The target is a winged helix-turn-helix domain-containing protein from Pseudonocardia.

Target sequence, possibly a single domain: MGESGEQRRALTELLAIVGTSKAGDRLPAERRLAEQLGVSRSAVRHALRELSRHELIATRRQAGSFVTAPGPAAVPGAVTSRA

Starting nanobody, numbered sequentially along the chain: QVQLVESGGGLVQAGDSLRLSCAASGLTSSTGLLGWFRQAPGREREFVASIRYSDDRTYGTDSVKGRFAISRDNAKNTMYLQMNSLKPEDTAVYYCAAPVRLRSGRNKAYWGQGTQVTVSS

Backbone model:
Amino acid sequence: MGESGEQRRALTELLAIVGTSKAGDRLPAERRLAEQLGVSRSAVRHALRELSRHELIATRRQAGSFVTAPGPAAVPGAVTSRA
Amino acid sequence: QVQLVESGGGLVQAGDSLRLSCAASGLTSSTGLLGWFRQAPGREREFVASIRYSDDRTYGTDSVKGRFAISRDNAKNTMYLQMNSLKPEDTAVYYCAAPVRLRSGRNKAYWGQGTQVTVSS
């Protein structure tokens, strides 16, 4: 499985974690996620950036990544949800 | 127990639209997100789009941006994928999935049986 395959798997697993977490929950550190998911740290980092870009998580330097609170619907460059 | 049933697939021509449905039952309050995945013959299953129940926030892969729209009906536990401007590259079996966090802390995804979408040129 290549780098893109690991990136897709990491994204899928992180979406599952986010989907079962509450707003404000802290995600495990990047290294721990890589260990838990069996993927490279770079694949985890890629997946975290994608989730952050779509506002499903928020990342704070030195504090980690957190599941976002509910807010107005926003679809920045993604599939629309309001059809 | 969680059950997911996809429907709405079919054979269409390039440029056509289809609307897929995912009927979910047995979901728990811990299920906060549903997603669509697809698998073309000889390829790995890939993520397509997801929607978060709390605020309808969505995420979608680059290959479907601007063409697919995901939505849901809160009262019915039903998720929809509106697929517009279909291309032959969209040909695949489409699955919906519901992530569940087990007591061990590990994640498990429940999957439907899939619905076939075939787009001819």
């Amino acid at each position: 499985m290549g780098e893109s395959g690991e990136q897709r798997r990491a994204l899928t697993e992180l979406l599952a974690i986010v989907g079962t977490s509450k707003a404000g929950d802290r995600l495990p550190a990047e290294r721990r996620l890589a260990e838990q998911l069996g993927v490279s740290r770079s694949a985890v980092r890629h997946a975290l950036r994608e989730l952050s870009r779509h506002e499903l998580i928020a990342t704070r330097r030195q504090a980690g990544s957190f599941v976002t609170a509910p807010g107005p619907a926003a679809v920045p460059g993604a599939v629309t949800s309001r059809a | 127990q969680v059950q997911l049933v996809e429907s709405g697939g079919g054979l269409v021509q390039a440029g056509d639209s289809l609307r897929l449905s995912c009927a979910a039952s047995g979901l728990t309050s811990s299920t906060g997100l549903l997603g669509w995945f697809r698998q073309a013959p000889g390829r790995e299953r890939e993520f397509v789009a997801s929607i978060r129940y709390s605020d309808d926030r969505t995420y979608g892969t680059d290959s479907v941006k601007g063409r697919f729209a995901i939505s849901r009906d809160n009262a019915k536990n039903t998720m929809y994928l509106q697929m517009n401007s279909l291309k032959p590259e969209d040909t695949a079996v489409y699955y919906c999935a519901a992530p569940v966090r087990l007591r061990s802390g590990r994640n498990k995804a429940y999957w439907g049986q899939g619905t076939q979408v075939t787009v001819s040129s």

Every structure and binding outcome here is a computed prediction rather than a measurement.

The first step, R52Y, probably impairs binding. In the parent, Arg52 of the binder's CDR2 lies against target Leu56 and hydrogen-bonds to target Thr68, including its backbone. The variant has no reliable pose, which suggests that a rigid tyrosine cannot replace arginine's reach and multiple hydrogen-bond donors.

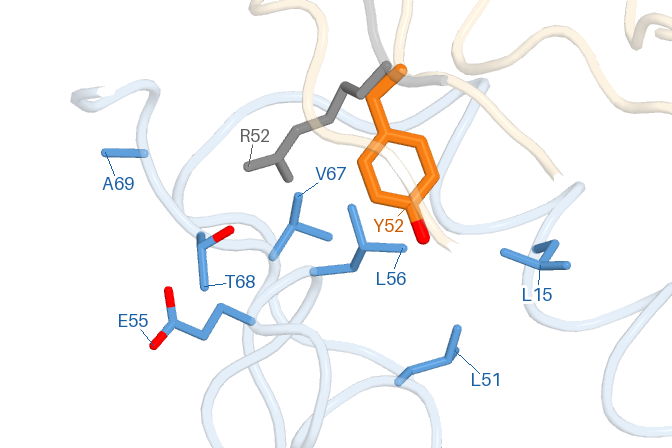
R52Y overlaid on the parent's pose near target Leu56 and Thr68, with the old side chain gray, the new one orange and target residues blue. Here and below, any dashes link polar atoms that lie close in one sampled model; only those that persist from model to model count as bonds in the text.

Our model estimates that D56Q/Y59N diminishes binding. In CDR2, Asp56 only grazes the target's tail, whereas Tyr59 rests on target Leu11, Glu50 and His54 and hydrogen-bonds to Glu50. The variant cannot be placed confidently. Losing the ring is the likelier cause, though the two mutations are not separated.

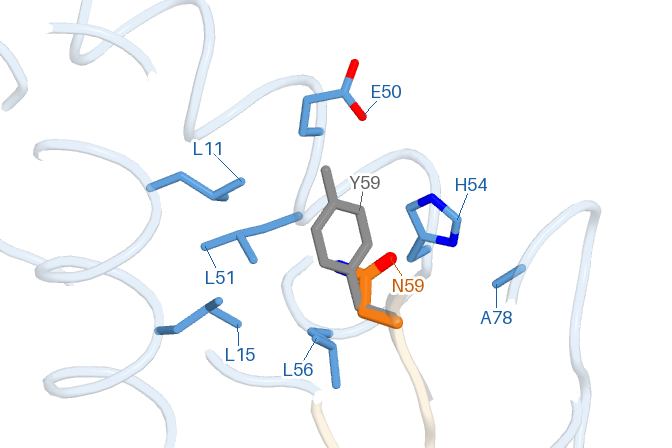
Y59N overlaid near target Leu11, Glu50 and His54.

With T31Q/V100S, predicted affinity rises sharply. Thr31 in CDR1 only brushes target Gly19, while the longer Gln31 reaches target Lys22. Val100 in CDR3 skims target Thr20, and Ser100 has no steady contact.

The pose also shifts. Binder Leu33 gains packing on target Val18 and takes over from binder Gly32 the backbone hydrogen bond to Gly19. Binder Arg57 and Tyr59 lose hydrogen bonds to the target's Glu55 backbone and Glu50, respectively, and binder Arg43 approaches the like-charged target Arg8. The gain may reflect this reseating as a whole, so neither mutation takes sole credit. Both are carried into the new parent.

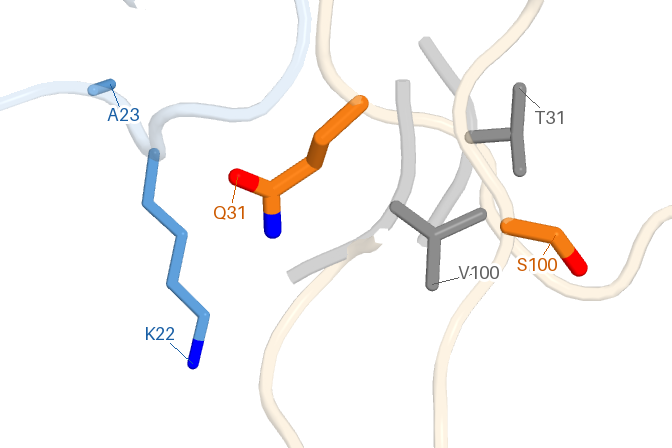
T31Q/V100S near target Lys22 and Ala23, with the earlier binder overlaid on the variant's pose.

Predicted engagement of the target by the Q31R variant wanes steeply. Binder Gln31 packs against target Lys22 without carrying a charge, and with arginine there no dependable pose emerges. Repulsion between two positive side chains is a plausible reason.

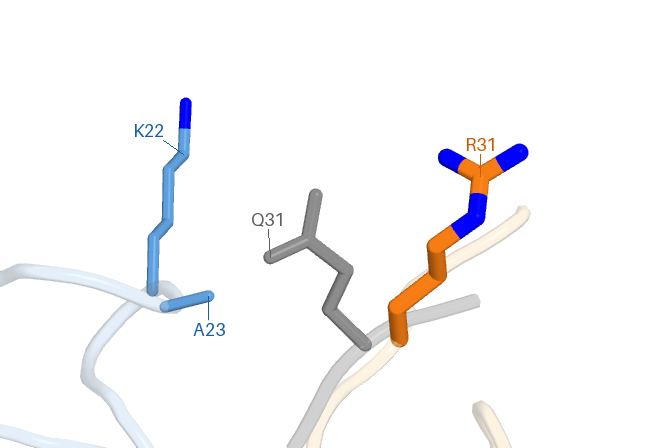
Q31R beside target Lys22 and Ala23.

Next comes Q31T/P99A, and predicted binding worsens greatly. The parent sets Gln31 against target Lys22 and CDR3's Pro99 against target Thr20, while the variant's placement is uncertain. Threonine may be too short to reach the lysine, and alanine gives up the ring that stiffens the loop. Either could matter.

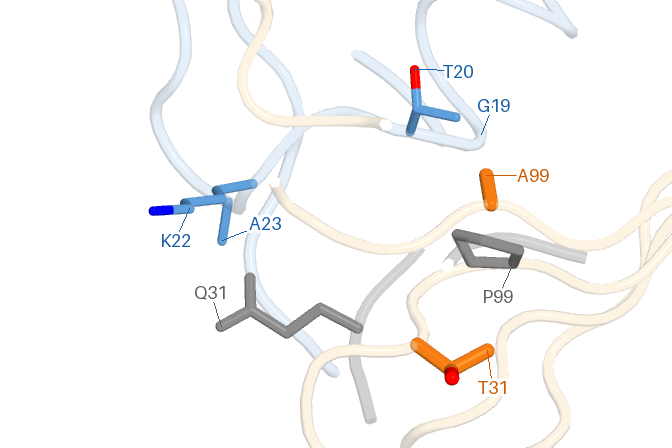
Q31T/P99A overlaid near target Thr20 and Lys22.

L33I/Y59L probably impairs binding severely. Binder Leu33 covers target Val18, Gly19 and Leu56, and binder Tyr59 now covers target Leu11, Leu15, His54 and Leu56. Both replacements are hydrophobic, yet no convincing complex results. Shape may count as much as greasiness here: isoleucine branches nearer the backbone than leucine, and leucine lacks tyrosine's broad face.

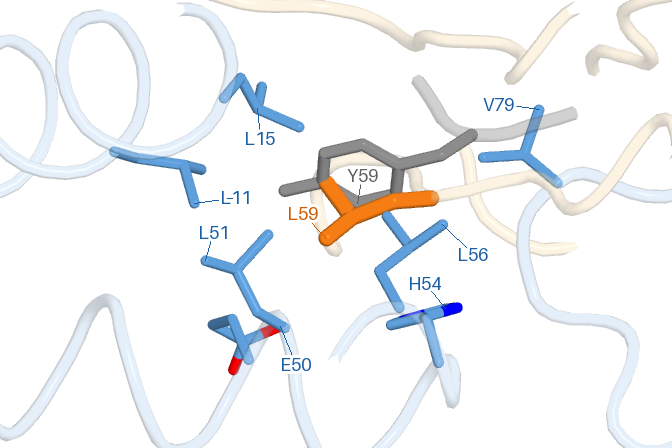
Y59L among target Leu11, Leu15, His54 and Leu56.

Our model estimates that Y59S/G105S greatly diminishes binding, and it finds no settled pose. Gly105 in CDR3 only grazes target Lys22, though glycine can matter for loop shape. The more obvious loss is at binder position 59, where a small polar serine would leave the target's leucines uncovered.

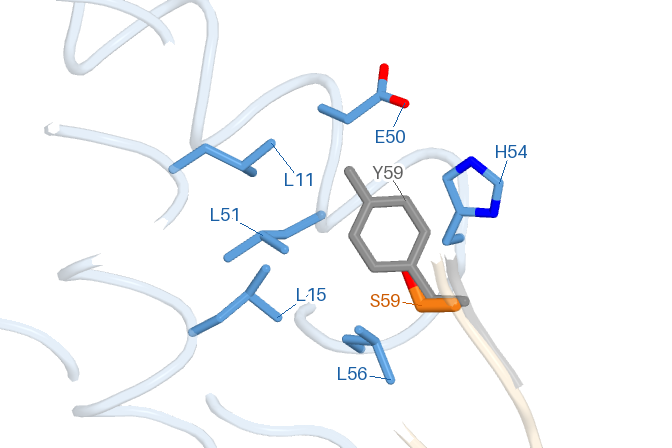
Y59S overlaid near target Leu11, Leu15, His54 and Leu56.

With S54G, predicted affinity rises. Ser54 in CDR2 packs against target Pro70, whereas Gly54 only skims Pro70, Gly71 and Ala73, and binder Arg52 gains packing on that proline. Removing a side chain may make room, or let the turn relax, so that a neighbor fits better. The parent now carries T31Q/S54G/V100S.

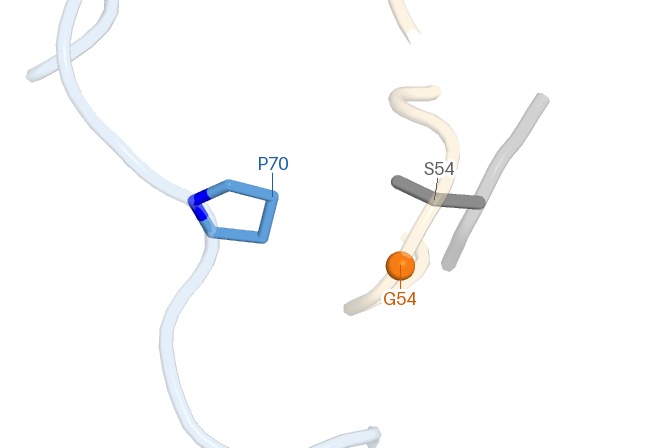
S54G beside target Pro70.

Engagement by the R52Y/K108N variant is predicted to wane sharply. Binder Arg52 now lies against target Leu56 and Pro70 while hydrogen-bonding to Thr68, and Lys108 in CDR3 hardly meets target Thr20. The variant has no trustworthy pose. Since R52Y alone also hurt in the earlier parent, it is the stronger suspect.

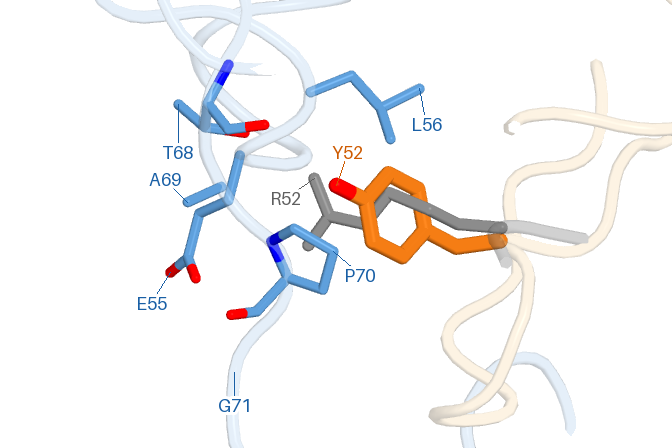
R52Y overlaid near target Leu56, Thr68 and Pro70.

For R57P/Y59F, predicted binding worsens markedly, with no clear placement. Binder Arg57 forms a salt bridge with target Glu55, and in this parent Tyr59 again hydrogen-bonds to target Glu50. Proline removes the charge and constrains the backbone, while phenylalanine keeps the ring but drops the hydroxyl. Both acidic residues would thus lose their partners.

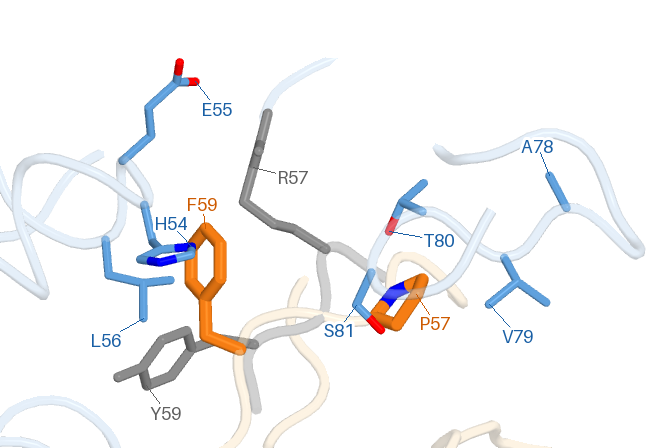
R57P/Y59F overlaid near target His54, Glu55 and Leu56.

Y53W/P99S probably impairs binding badly. Binder Tyr53 makes only glancing contact with target Pro70, Pro99 sits on target Thr20, and the variant's pose is unresolved. Tryptophan might crowd CDR2, or serine might loosen CDR3. This pairing cannot distinguish the two.

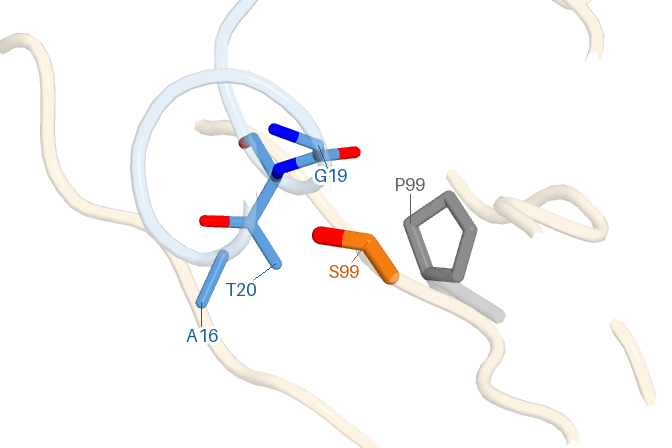
P99S overlaid near target Ala16, Gly19 and Thr20.

Our model estimates that R57L/Y59T strongly diminishes binding and leaves the pose in doubt. Leucine cannot reproduce the salt bridge from binder Arg57 to target Glu55. Threonine keeps a hydroxyl at position 59, but is probably too short to reach target Glu50 or span Leu15, His54 and Leu56.

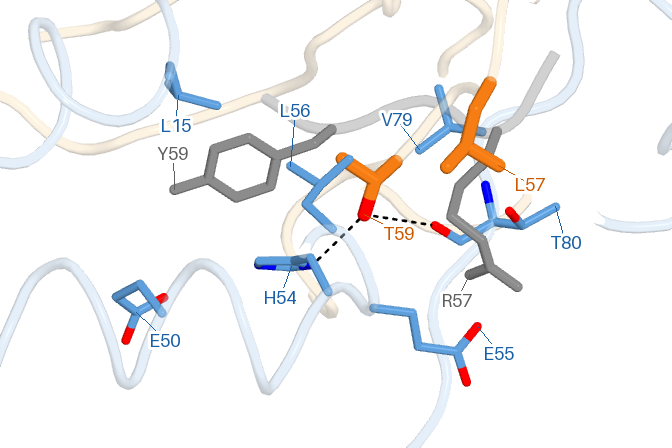
R57L/Y59T near target Leu15, Glu50, His54 and Glu55.

With R57K/G105K, predicted affinity falls, although contacts can still be read. Binder Lys57 packs against target Glu55 and Leu56 and hydrogen-bonds to the His54 backbone, but lacks arginine's salt bridge. The backbone hydrogen bond that binder Gly105 makes to target Lys22 in this parent disappears, and Lys105 finds no lasting partner. Binder Gln31 also loses a hydrogen bond to the backbone of target Ala23.

Keeping a charge evidently does not guarantee keeping a salt bridge. Adding one near Lys22 may also be unfavorable, as Q31R suggested.

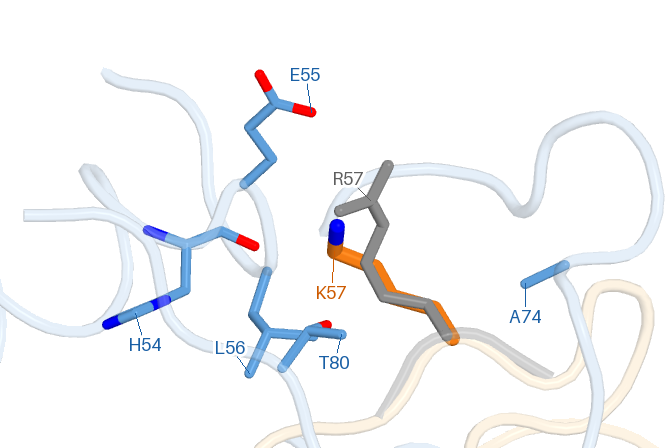
R57K near target His54, Glu55 and Leu56.

Predicted engagement by the R52F/R57H variant drops steeply, and no credible pose remains. Phenylalanine cannot make binder Arg52's hydrogen bond to target Thr68. Histidine, shorter and mostly neutral, is a poor substitute for Arg57 opposite target Glu55. Rings could supply packing, but probably not these polar links.

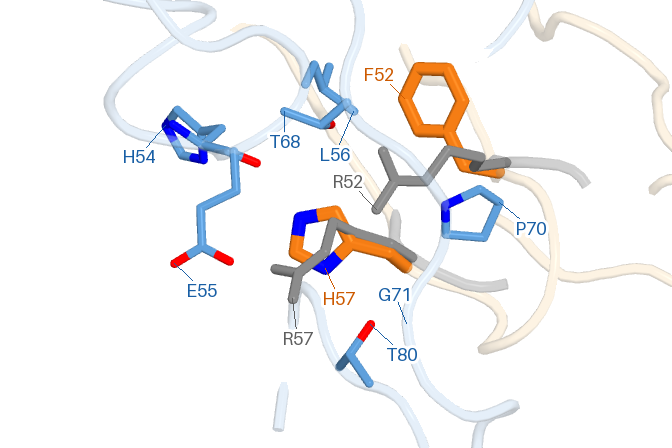
R52F/R57H overlaid near target Glu55, Leu56, Thr68 and Pro70.

In the case of D55I/T58H, predicted binding worsens greatly. In CDR2, Asp55 lies along target Pro70 and Gly71, hydrogen-bonds to the Gly71 backbone and pairs its own backbone with target Ala74. Binder Thr58 hydrogen-bonds to target Thr80. The variant cannot be positioned reliably, perhaps because both mutations disturb the hold on this loop region.

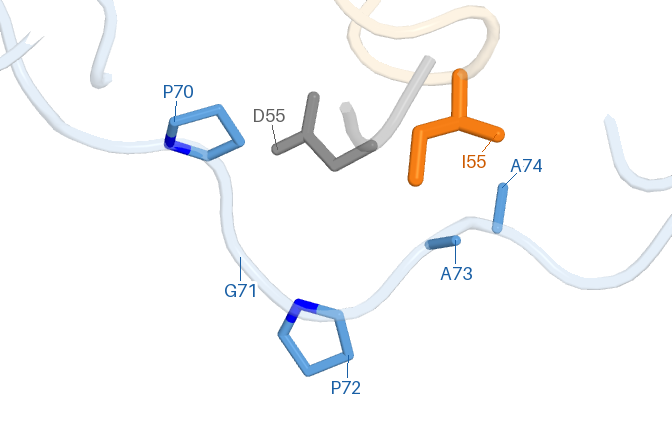
D55I overlaid along target Pro70 through Ala74.

D55L probably impairs binding severely, and it isolates binder position 55. Leucine branches much as aspartate does, but its side chain cannot accept a hydrogen bond from the backbone of target Gly71. No firm pose is found, suggesting that the polar group matters, whether for that bond or for shaping the CDR2 turn.

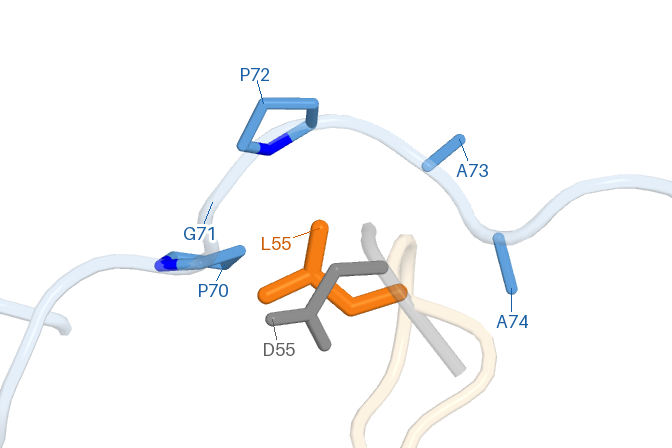
D55L overlaid along target Pro70 through Ala74.

Our model estimates that L33R/D55K greatly diminishes binding, again without a definite pose. Arginine would put a charge where binder Leu33 meets the nonpolar target Val18 and Leu56. Lysine, like leucine, offers no side-chain acceptor at position 55 for target Gly71. Either mismatch might suffice.

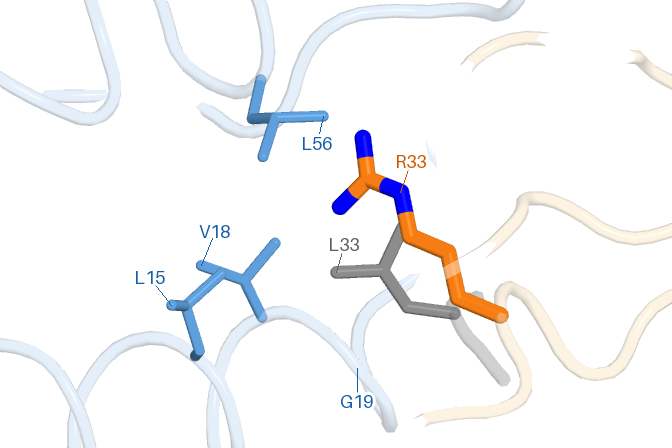
L33R overlaid near target Val18, Gly19 and Leu56.

With D56V/Y59F, predicted affinity falls sharply and the placement is uncertain. Binder Asp56 only brushes target Ala74 and Thr80, so attention turns to the hydroxyl that links Tyr59 to target Glu50. However, an earlier parent did well without that bond, and valine could distort CDR2, so the cause stays open.

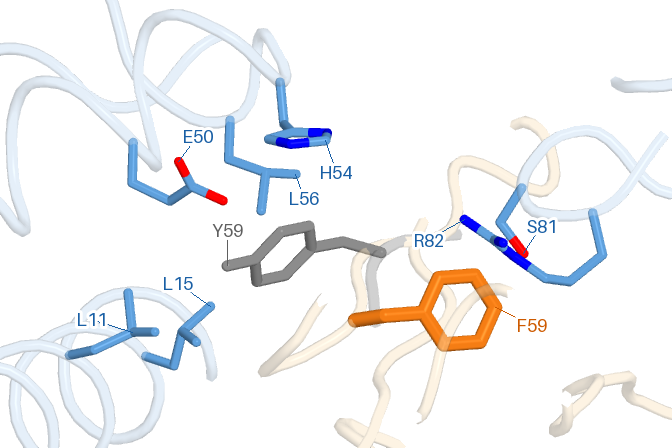
Y59F overlaid near target Leu15, Glu50, His54 and Leu56.

Engagement by the G54S/S100T variant is expected to wane greatly, with no secure pose. Binder Gly54 skims target Pro70, and Ser100 has no steady contact, so the contacts do not explain so large a loss. Restoring Ser54 alone would simply recreate the previous parent, which had a pose. That points toward Thr100, perhaps through an effect of its branching on CDR3.

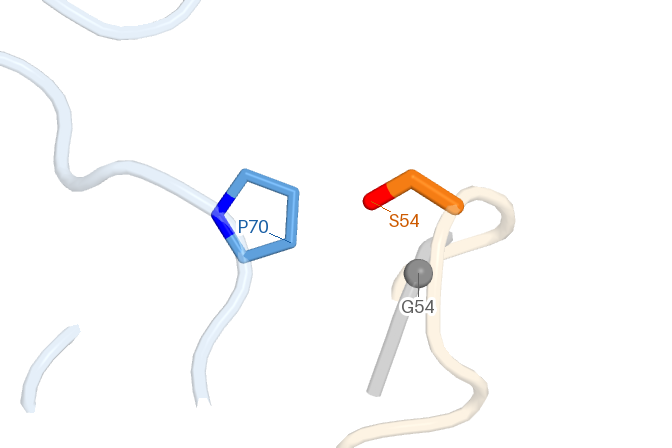
G54S beside target Pro70.

The best design overall carries T31Q/S54G/V100S. It is predicted to bind far better than the start, with moderate confidence in the modeled interface.

Final sequence: QVQLVESGGGLVQAGDSLRLSCAASGLTSSQGLLGWFRQAPGREREFVASIRYGDDRTYGTDSVKGRFAISRDNAKNTMYLQMNSLKPEDTAVYYCAAPSRLRSGRNKAYWGQGTQVTVSS

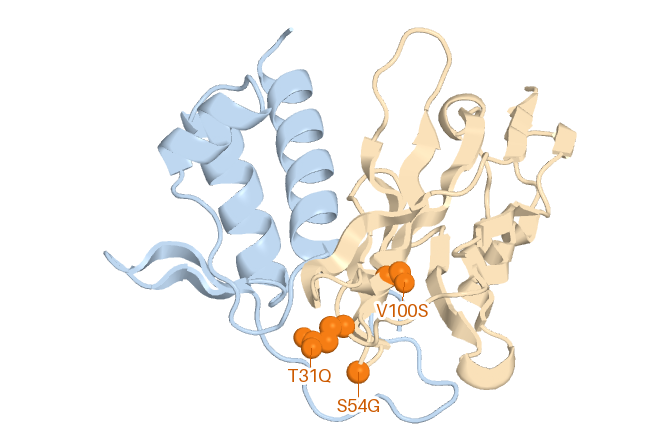
The whole final complex, with the target pale blue, the binder pale orange and side chains that differ from the start as orange spheres.

For this target, the predictions favor a binder that covers the nonpolar patch around Leu15, Val18 and Leu56 and makes well-placed polar contacts at its edges. Binder Leu33 and Tyr59 supply that cover, with Tyr59 also reaching target Glu50. In the framework, Phe37 and Phe47 rest on the helix around target Thr12, while Glu44 and Arg45 pair with target Arg9 and Glu13, though no step tests these positions.

In CDR2, the predictions favor arginine at 52 for target Thr68 and Pro70, glycine at 54, aspartate at 55 for the Gly71 backbone, arginine at 57 for Glu55 and threonine at 58 for Thr80. Around target Thr20 and Lys22, they favor a long, neutral glutamine at binder position 31, with Pro99, Ser100 and Gly105 in CDR3.

They argue against added positive charge near target Lys22, aromatic rings at binder position 52, hydrophobic residues at 55, and replacing Leu33 or Tyr59 even with similar residues. The evidence is most direct at positions 31, 52, 54 and 55, which were each mutated alone; the other preferences are inferred from paired mutations.